# Design review of a minibinder against an Allokutzneria Imm1 family immunity protein

The site on this Imm1 family immunity protein from Allokutzneria posed a problem of mixed chemistry. Aromatic and aliphatic side chains lay among acidic, basic and neutral polar groups, mostly on strands and loops. A binder had to cover nonpolar surface without stripping water from charges it could not pair.

Target sequence: MIVVTALMLNKPYFADSLDEAEALIDDVLSGNYWQNMTKLYMADRRAVDGFYPEHQFGLGTDRYGRFAAAHYVTDSGDGMVRQSLNPAPPADAPRIICDAESEIFFPASAVISHAAAKEAAMEYCRTGALPTNLIWQPCYWC

The starting design was a helical minibinder of 72 residues: MSEIERAIEEIKEEIKEYMPEFEKEGMIRKLNRVERRYRRAREAGDKERVEIIESYILKKIKYYKKLIEEAQ

Predicted starting complex, target first:
Amino acid sequence: MIVVTALMLNKPYFADSLDEAEALIDDVLSGNYWQNMTKLYMADRRAVDGFYPEHQFGLGTDRYGRFAAAHYVTDSGDGMVRQSLNPAPPADAPRIICDAESEIFFPASAVISHAAAKEAAMEYCRTGALPTNLIWQPCYWC
Amino acid sequence: MSEIERAIEEIKEEIKEYMPEFEKEGMIRKLNRVERRYRRAREAGDKERVEIIESYILKKIKYYKKLIEEAQ
């Protein structure tokens, strides 16, 4: 059984199916939670009370829900933090918040389409692994 | 142990003592993750990355100290 925990503006929301996860992801991508990057945790139980998986997918949007940026971290493997890479970013790439508390934004080169971000987020929800539809570059923050 | 690593350990202890259970685990996990990345960057000799990570750590510690004060 797949359970997704989403921290949307630091409030926990839970999905007990891929259909429910898709609804949360669509809500994030609409721009309703642009003020901070949403964090997703896929596991076999809710990510509460010390039961966090070793991986985390991050999903940022602009305030109008036109573009997105993706973030992936795992505590195992090579330990590299990754952010999406768009080799041809939009000319009007918006500023997308990566960590509001530290005033860190994704670089323009991390800005990807809504559709690409959704596909990546859904793959993460199925697998817990680094999504394969995106090109990735290093990220130096959590 | 560096000054940054000492500061991380100090804030972890304050979090454990003063923050509610439902918040402390996320805060500790974040600090453990960023400390691990800091050590890896130092071992690699990547001075630019070390400076970036140190700045992030200091901002996060400042924010967490604010949350601890508000919890009391």

All structures, and all judgments of whether a mutation raised, lowered or preserved binding, were computed rather than measured. Each design was made from the best one so far, called the parent, and compared with it.

1. Modeling suggested that R37W with R49W did not change binding. These mutations replaced arginines on binder helices 2 and 3 with large aromatic rings, but neither parent nor variant could be placed reliably on the target. The starting design remained the parent.

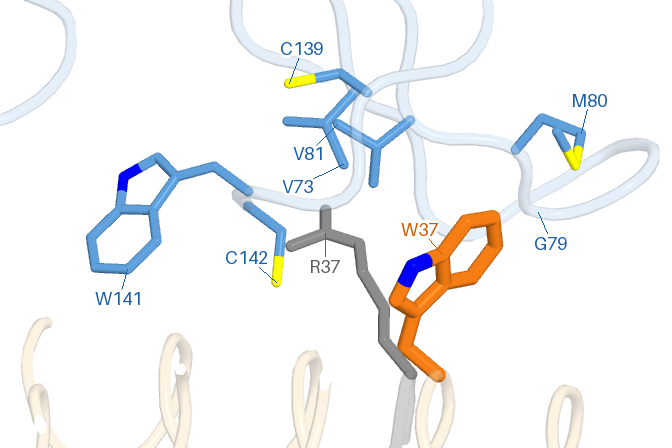
R37W is shown with target Val73, Met80 and Trp141, with the old side chain gray, the new one orange and target residues blue. Here and below, any dashes link polar atoms that lie close in one sampled model; the text goes by what most predictions agree on, which may be fewer bonds.

2. Under Y56F and K60L, predicted affinity held steady. Removing a hydroxyl and a charge made binder helix 3 more hydrophobic without settling its position on the target, and the pair was dropped.

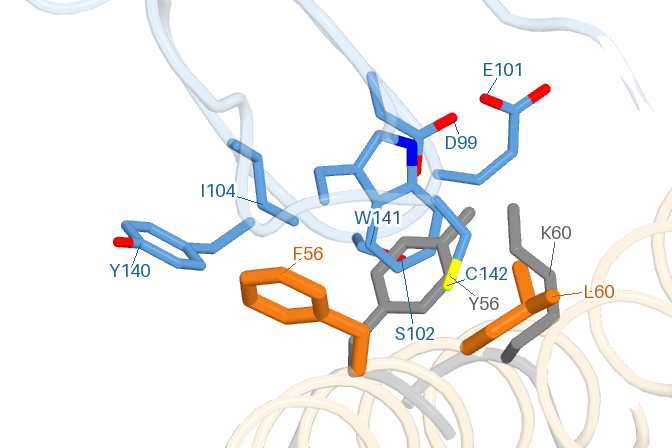
Y56F and K60L are shown with target Asp99, Glu101 and Trp141.

3. With I52W and Y63N, the binder was predicted to hold the target about as firmly. Helix 3 gained a ring at one position and lost one at another, but the binding mode stayed uncertain and neither mutation was kept.

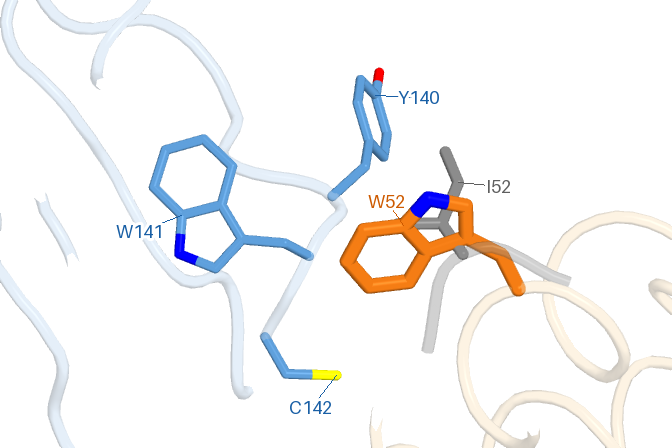
I52W is shown with target Tyr140, Trp141 and Cys142.

4. The K59M and K60R variant was computed to be equivalent to the parent. One helix 3 lysine became nonpolar while its neighbor stayed positive. No dependable contacts emerged, and the parent stood.

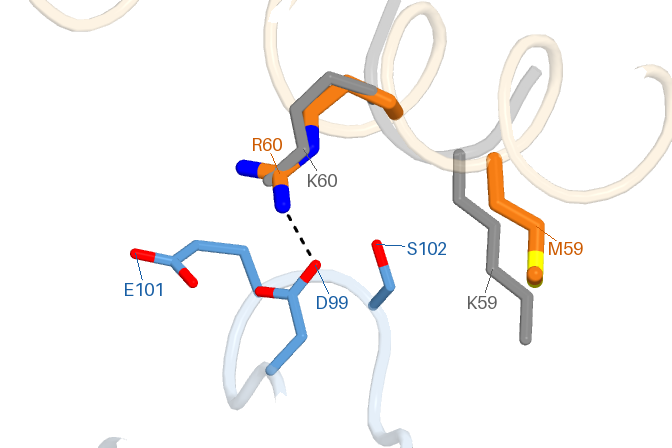
K59M and K60R are shown with target Asp99, Glu101 and Ser102.

5. E25L with R33A left predicted target engagement comparable to the parent's. Removing opposite charges from binder helix 2 gave no trustworthy arrangement of the complex, and both mutations were set aside.

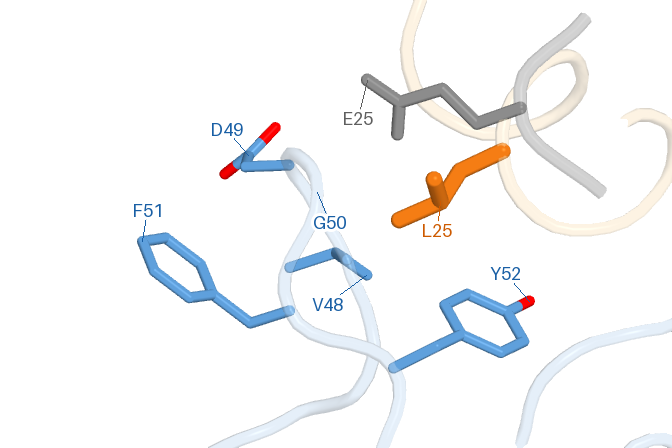
E25L is shown with target Val48, Asp49 and Tyr52.

6. Modeling suggested that R29F alone did not change binding. With phenylalanine in place of this helix 2 arginine, the binder's placement was still unresolved, and the parent was retained.

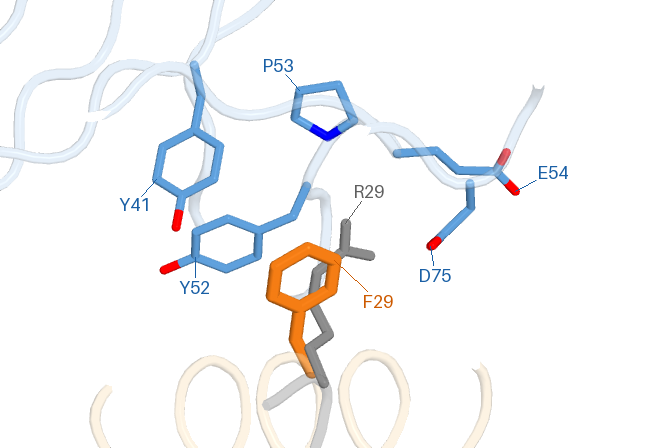
R29F is shown with target Tyr41, Tyr52 and Pro53.

7. Under R37Q and K59Y, expected affinity stayed level. Trading positive charges for an amide and a phenol left no reliable interface to interpret, and neither mutation was carried forward.

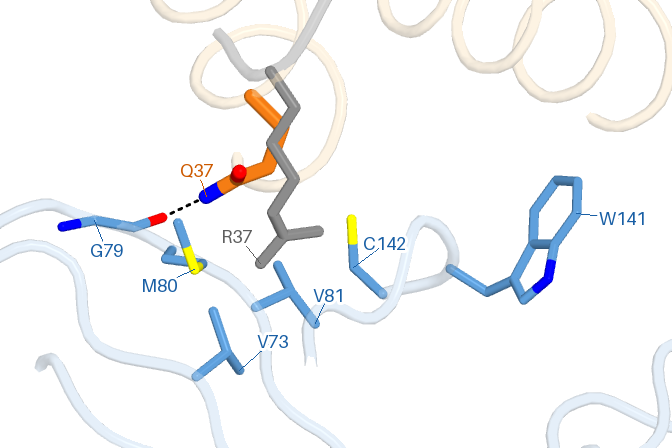
R37Q is shown with target Val73, Met80 and Val81.

8. With E25K and Y56L, the binder's predicted hold was about the same. A charge reversal on helix 2 and an aliphatic replacement on helix 3 left the docking uncertain, so the starting design stayed the parent.

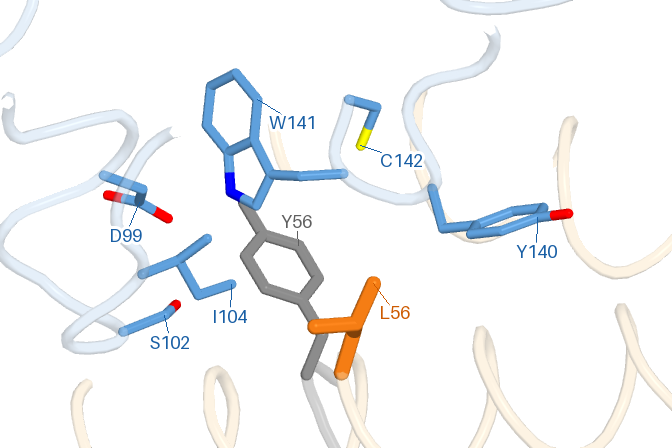
Y56L is shown with target Ser102, Trp141 and Cys142.

9. The R29F and N32G variant was predicted to be a far stronger binder and became the parent. The complex now had a defined arrangement, with binder Phe29 on helix 2 nestled against target Leu7, Tyr41, Ala47 and Tyr52, a largely nonpolar patch suited to a phenyl ring. Binder Gly32 only grazed target Tyr52. Since R29F alone had made no difference in design 6, the gain required N32G, perhaps because removing the asparagine side chain let the helix approach closely enough to seat the ring. N32G was never tried alone.

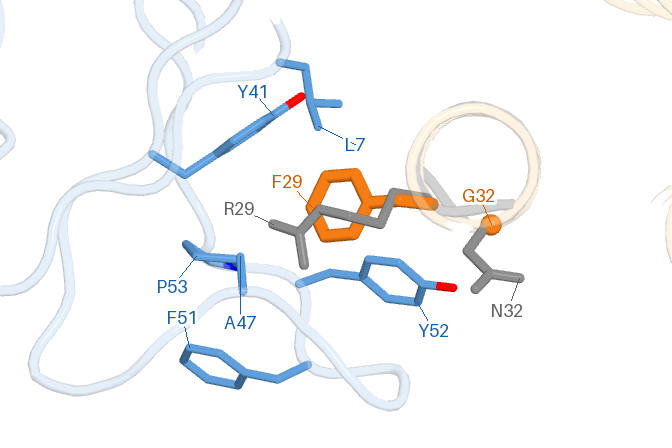
R29F and N32G are shown with target Leu7, Tyr41, Ala47 and Tyr52, with the old binder laid onto the new pose.

10. R33E with Y56A left computed engagement comparable to the parent's and was not kept. Binder Arg33 had lain against target Tyr41, hydrogen-bonded to Gln56 and paired with Asp75. Glu33 paired with target Lys39 instead, hydrogen-bonded to Tyr41 and Gln56, and touched Tyr52. On helix 3, binder Ala56 lost the tyrosine's contact with target Cys142 but still met Trp141 and made a backbone hydrogen bond to Ser102. The new interactions may have offset those lost.

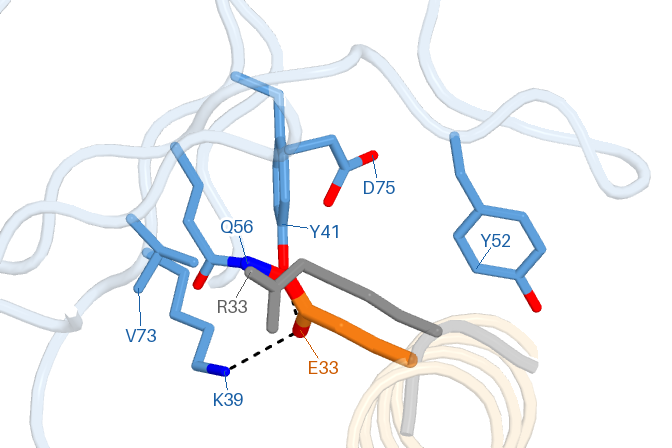
R33E is shown with target Lys39, Tyr41, Gln56 and Asp75.

11. Modeling suggested that I52F with K59H loosened binding greatly, and the pair was discarded. On the parent's helix 3, Ile52 had brushed target Tyr140 and Trp141, while binder Lys59 rested on target Ser102. The variant could no longer be placed reliably. Those modest contacts did not explain so large a loss, and neither mutation could be singled out.

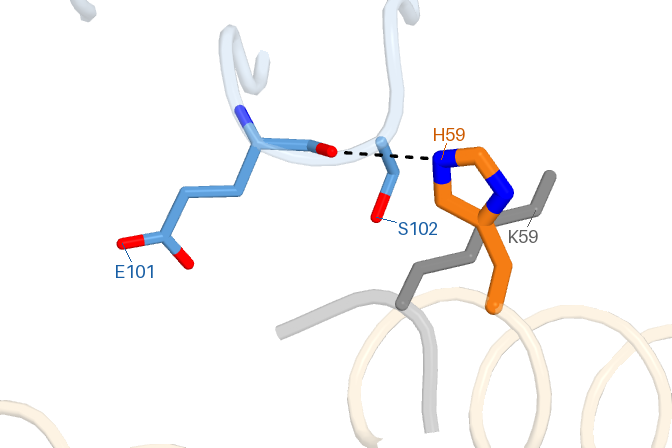
K59H is shown with target Glu101 and Ser102.

12. Under F29K and R40Y, predicted affinity fell sharply, so the parent stood. The binder gave up both the Phe29 ring and the salt bridge from its Arg40 to target Glu54, and its placement became uncertain. A charged lysine would plausibly fit poorly in the ring's nonpolar patch, although either helix 2 mutation could have contributed.

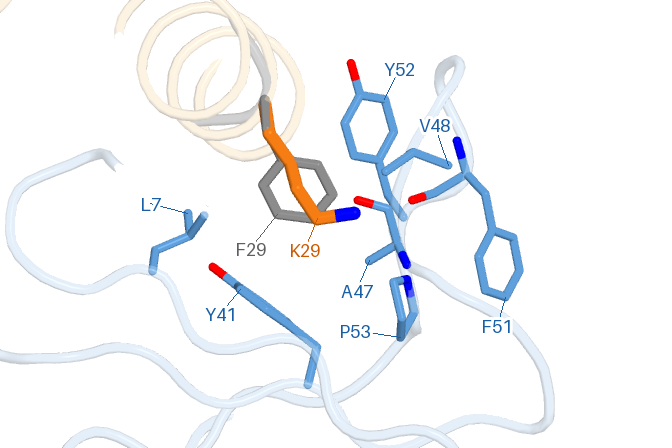
F29K is shown with target Leu7, Tyr41, Ala47 and Tyr52, with the variant laid onto the parent's pose.

13. With R33W, the binder was predicted to hold the target more firmly, and this design became the parent. Binder Trp33 gave up the arginine's salt bridge to target Asp75 and hydrogen bond to Gln56. It still lay against target Tyr41 and Gln56, extended to Tyr52 and Val73, and hydrogen-bonded to the Pro53 backbone. Nearby, binder Ile28, Phe29 and Arg37 gained contacts with target Asp49, Val48 and Val73, respectively. The indole probably suited this spot by combining a broad nonpolar face with a hydrogen-bond donor.

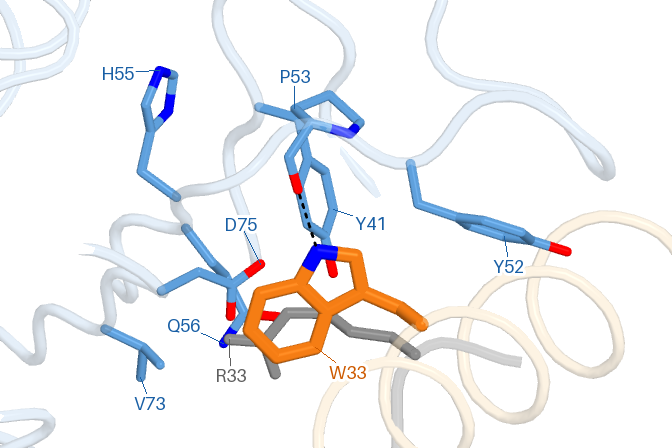
R33W is shown with target Tyr41, Tyr52, Pro53, Gln56 and Val73.

14. The K59Y and Y64F variant was computed to be a stronger binder and became the parent. On helix 3, binder Tyr59 kept the lysine's contact with target Ser102 and added one with Trp141. Binder Phe64 lost the tyrosine's hydrogen bond to target Glu101 and scarcely reached that residue. The added aromatic contact was a plausible source of the gain, but the mutations were not separated. K59Y had brought no predicted benefit alongside R37Q in design 7, so any contribution may have needed an established interface.

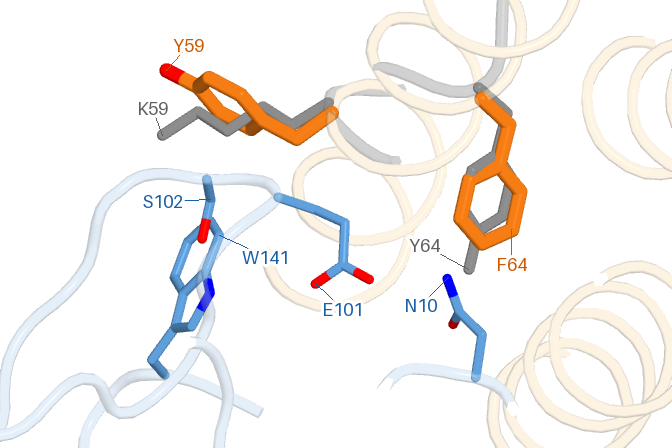
K59Y and Y64F are shown with target Glu101, Ser102 and Trp141.

15. W33F with R40K left predicted engagement comparable, and the parent was retained. Binder Phe33 still covered target Tyr41, Tyr52 and Gln56 but lost Val73 and the hydrogen bond to Pro53. Binder Lys40 preserved the salt bridge that Arg40 made with target Asp75 in this parent. This suggested that aromatic packing at position 33 mattered more than the indole's hydrogen bond.

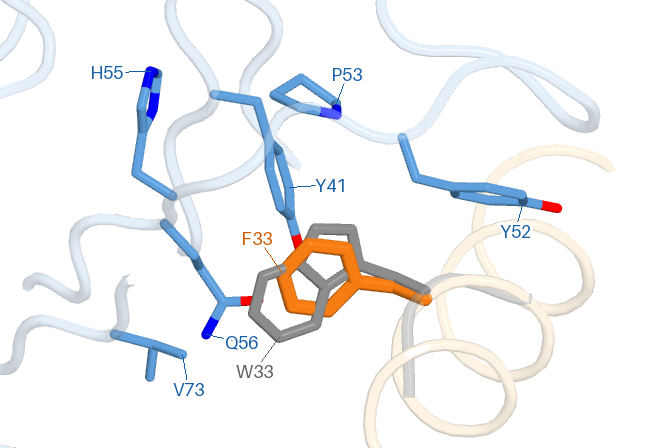
W33F is shown with target Tyr41, Tyr52, Pro53 and Gln56.

16. The modeled complex suggested that K30H did not change binding, and it was not kept. On helix 2, binder Lys30 had touched target Leu7, hydrogen-bonded to Asn10 and paired with Glu101. His30 lay against target Leu7 and Lys39 without those polar bonds. Gains elsewhere, including binder Phe22 against target Pro12, may have compensated.

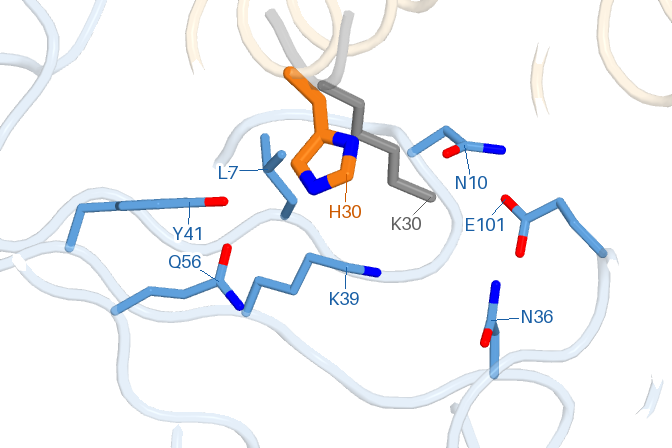
K30H is shown with target Leu7, Asn10, Lys39 and Glu101.

17. Under G26K and F64H, predicted affinity dropped steeply, and both were rejected. On helix 2, binder Gly26 had formed a backbone-to-backbone hydrogen bond with target Asn10. Lys26 merely leaned on that residue, and binder Met27 lost contact with it. On helix 3, binder His64 made no lasting contact where Phe64 had skimmed target Glu101. Crowding at the close backbone approach seemed the likelier cause, though G26K was not isolated.

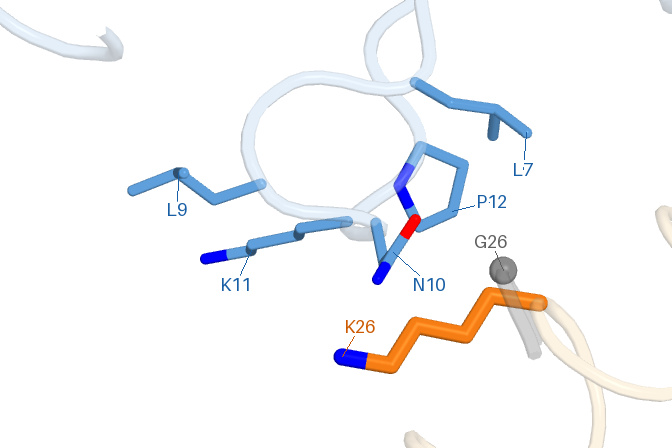
G26K is shown with target Asn10, Lys11 and Pro12.

Design 14 was the best overall, carrying R29F, N32G, R33W, K59Y and Y64F. It was predicted to bind far better than the starting design, and its interface was modeled with confidence.

Final sequence: MSEIERAIEEIKEEIKEYMPEFEKEGMIFKLGWVERRYRRAREAGDKERVEIIESYILYKIKYFKKLIEEAQ

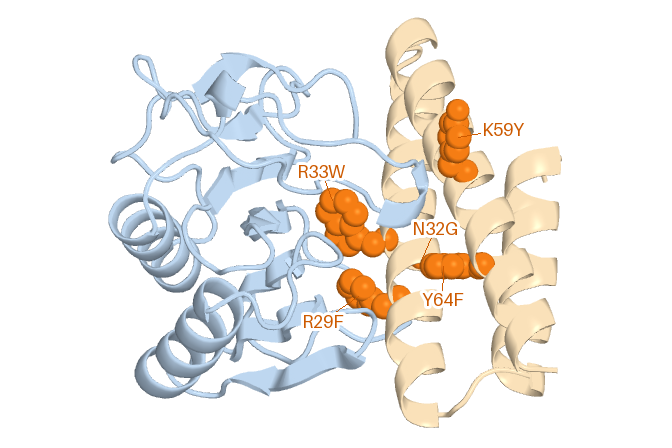
The whole final complex is shown with the target pale blue, the binder pale orange and the side chains that differ from the start as orange spheres.

The predictions favored aromatic side chains on binder helix 2 against target Tyr41 and Tyr52. Phenylalanine served at position 29, together with glycine at 32. Tryptophan improved on arginine at 33, where phenylalanine also appeared adequate. Around this core, the favored binder kept glycine at 26 for a backbone bond to target Asn10 and a positive residue at 40 near target Asp75, while its position 30 accepted lysine or histidine.

On helix 3, the favored arrangement gathered binder Ile52, Tyr56 and Tyr59 around target Trp141, with binder Lys60 paired to target Asp99 and Glu101. The predictions argued against F29K with R40Y, G26K with F64H, and I52F with K59H, each tested only as a pair. Added hydrophobicity alone was not enough, and the models appeared to favor rings where the helix could sit close enough to lay them on matching nonpolar surface.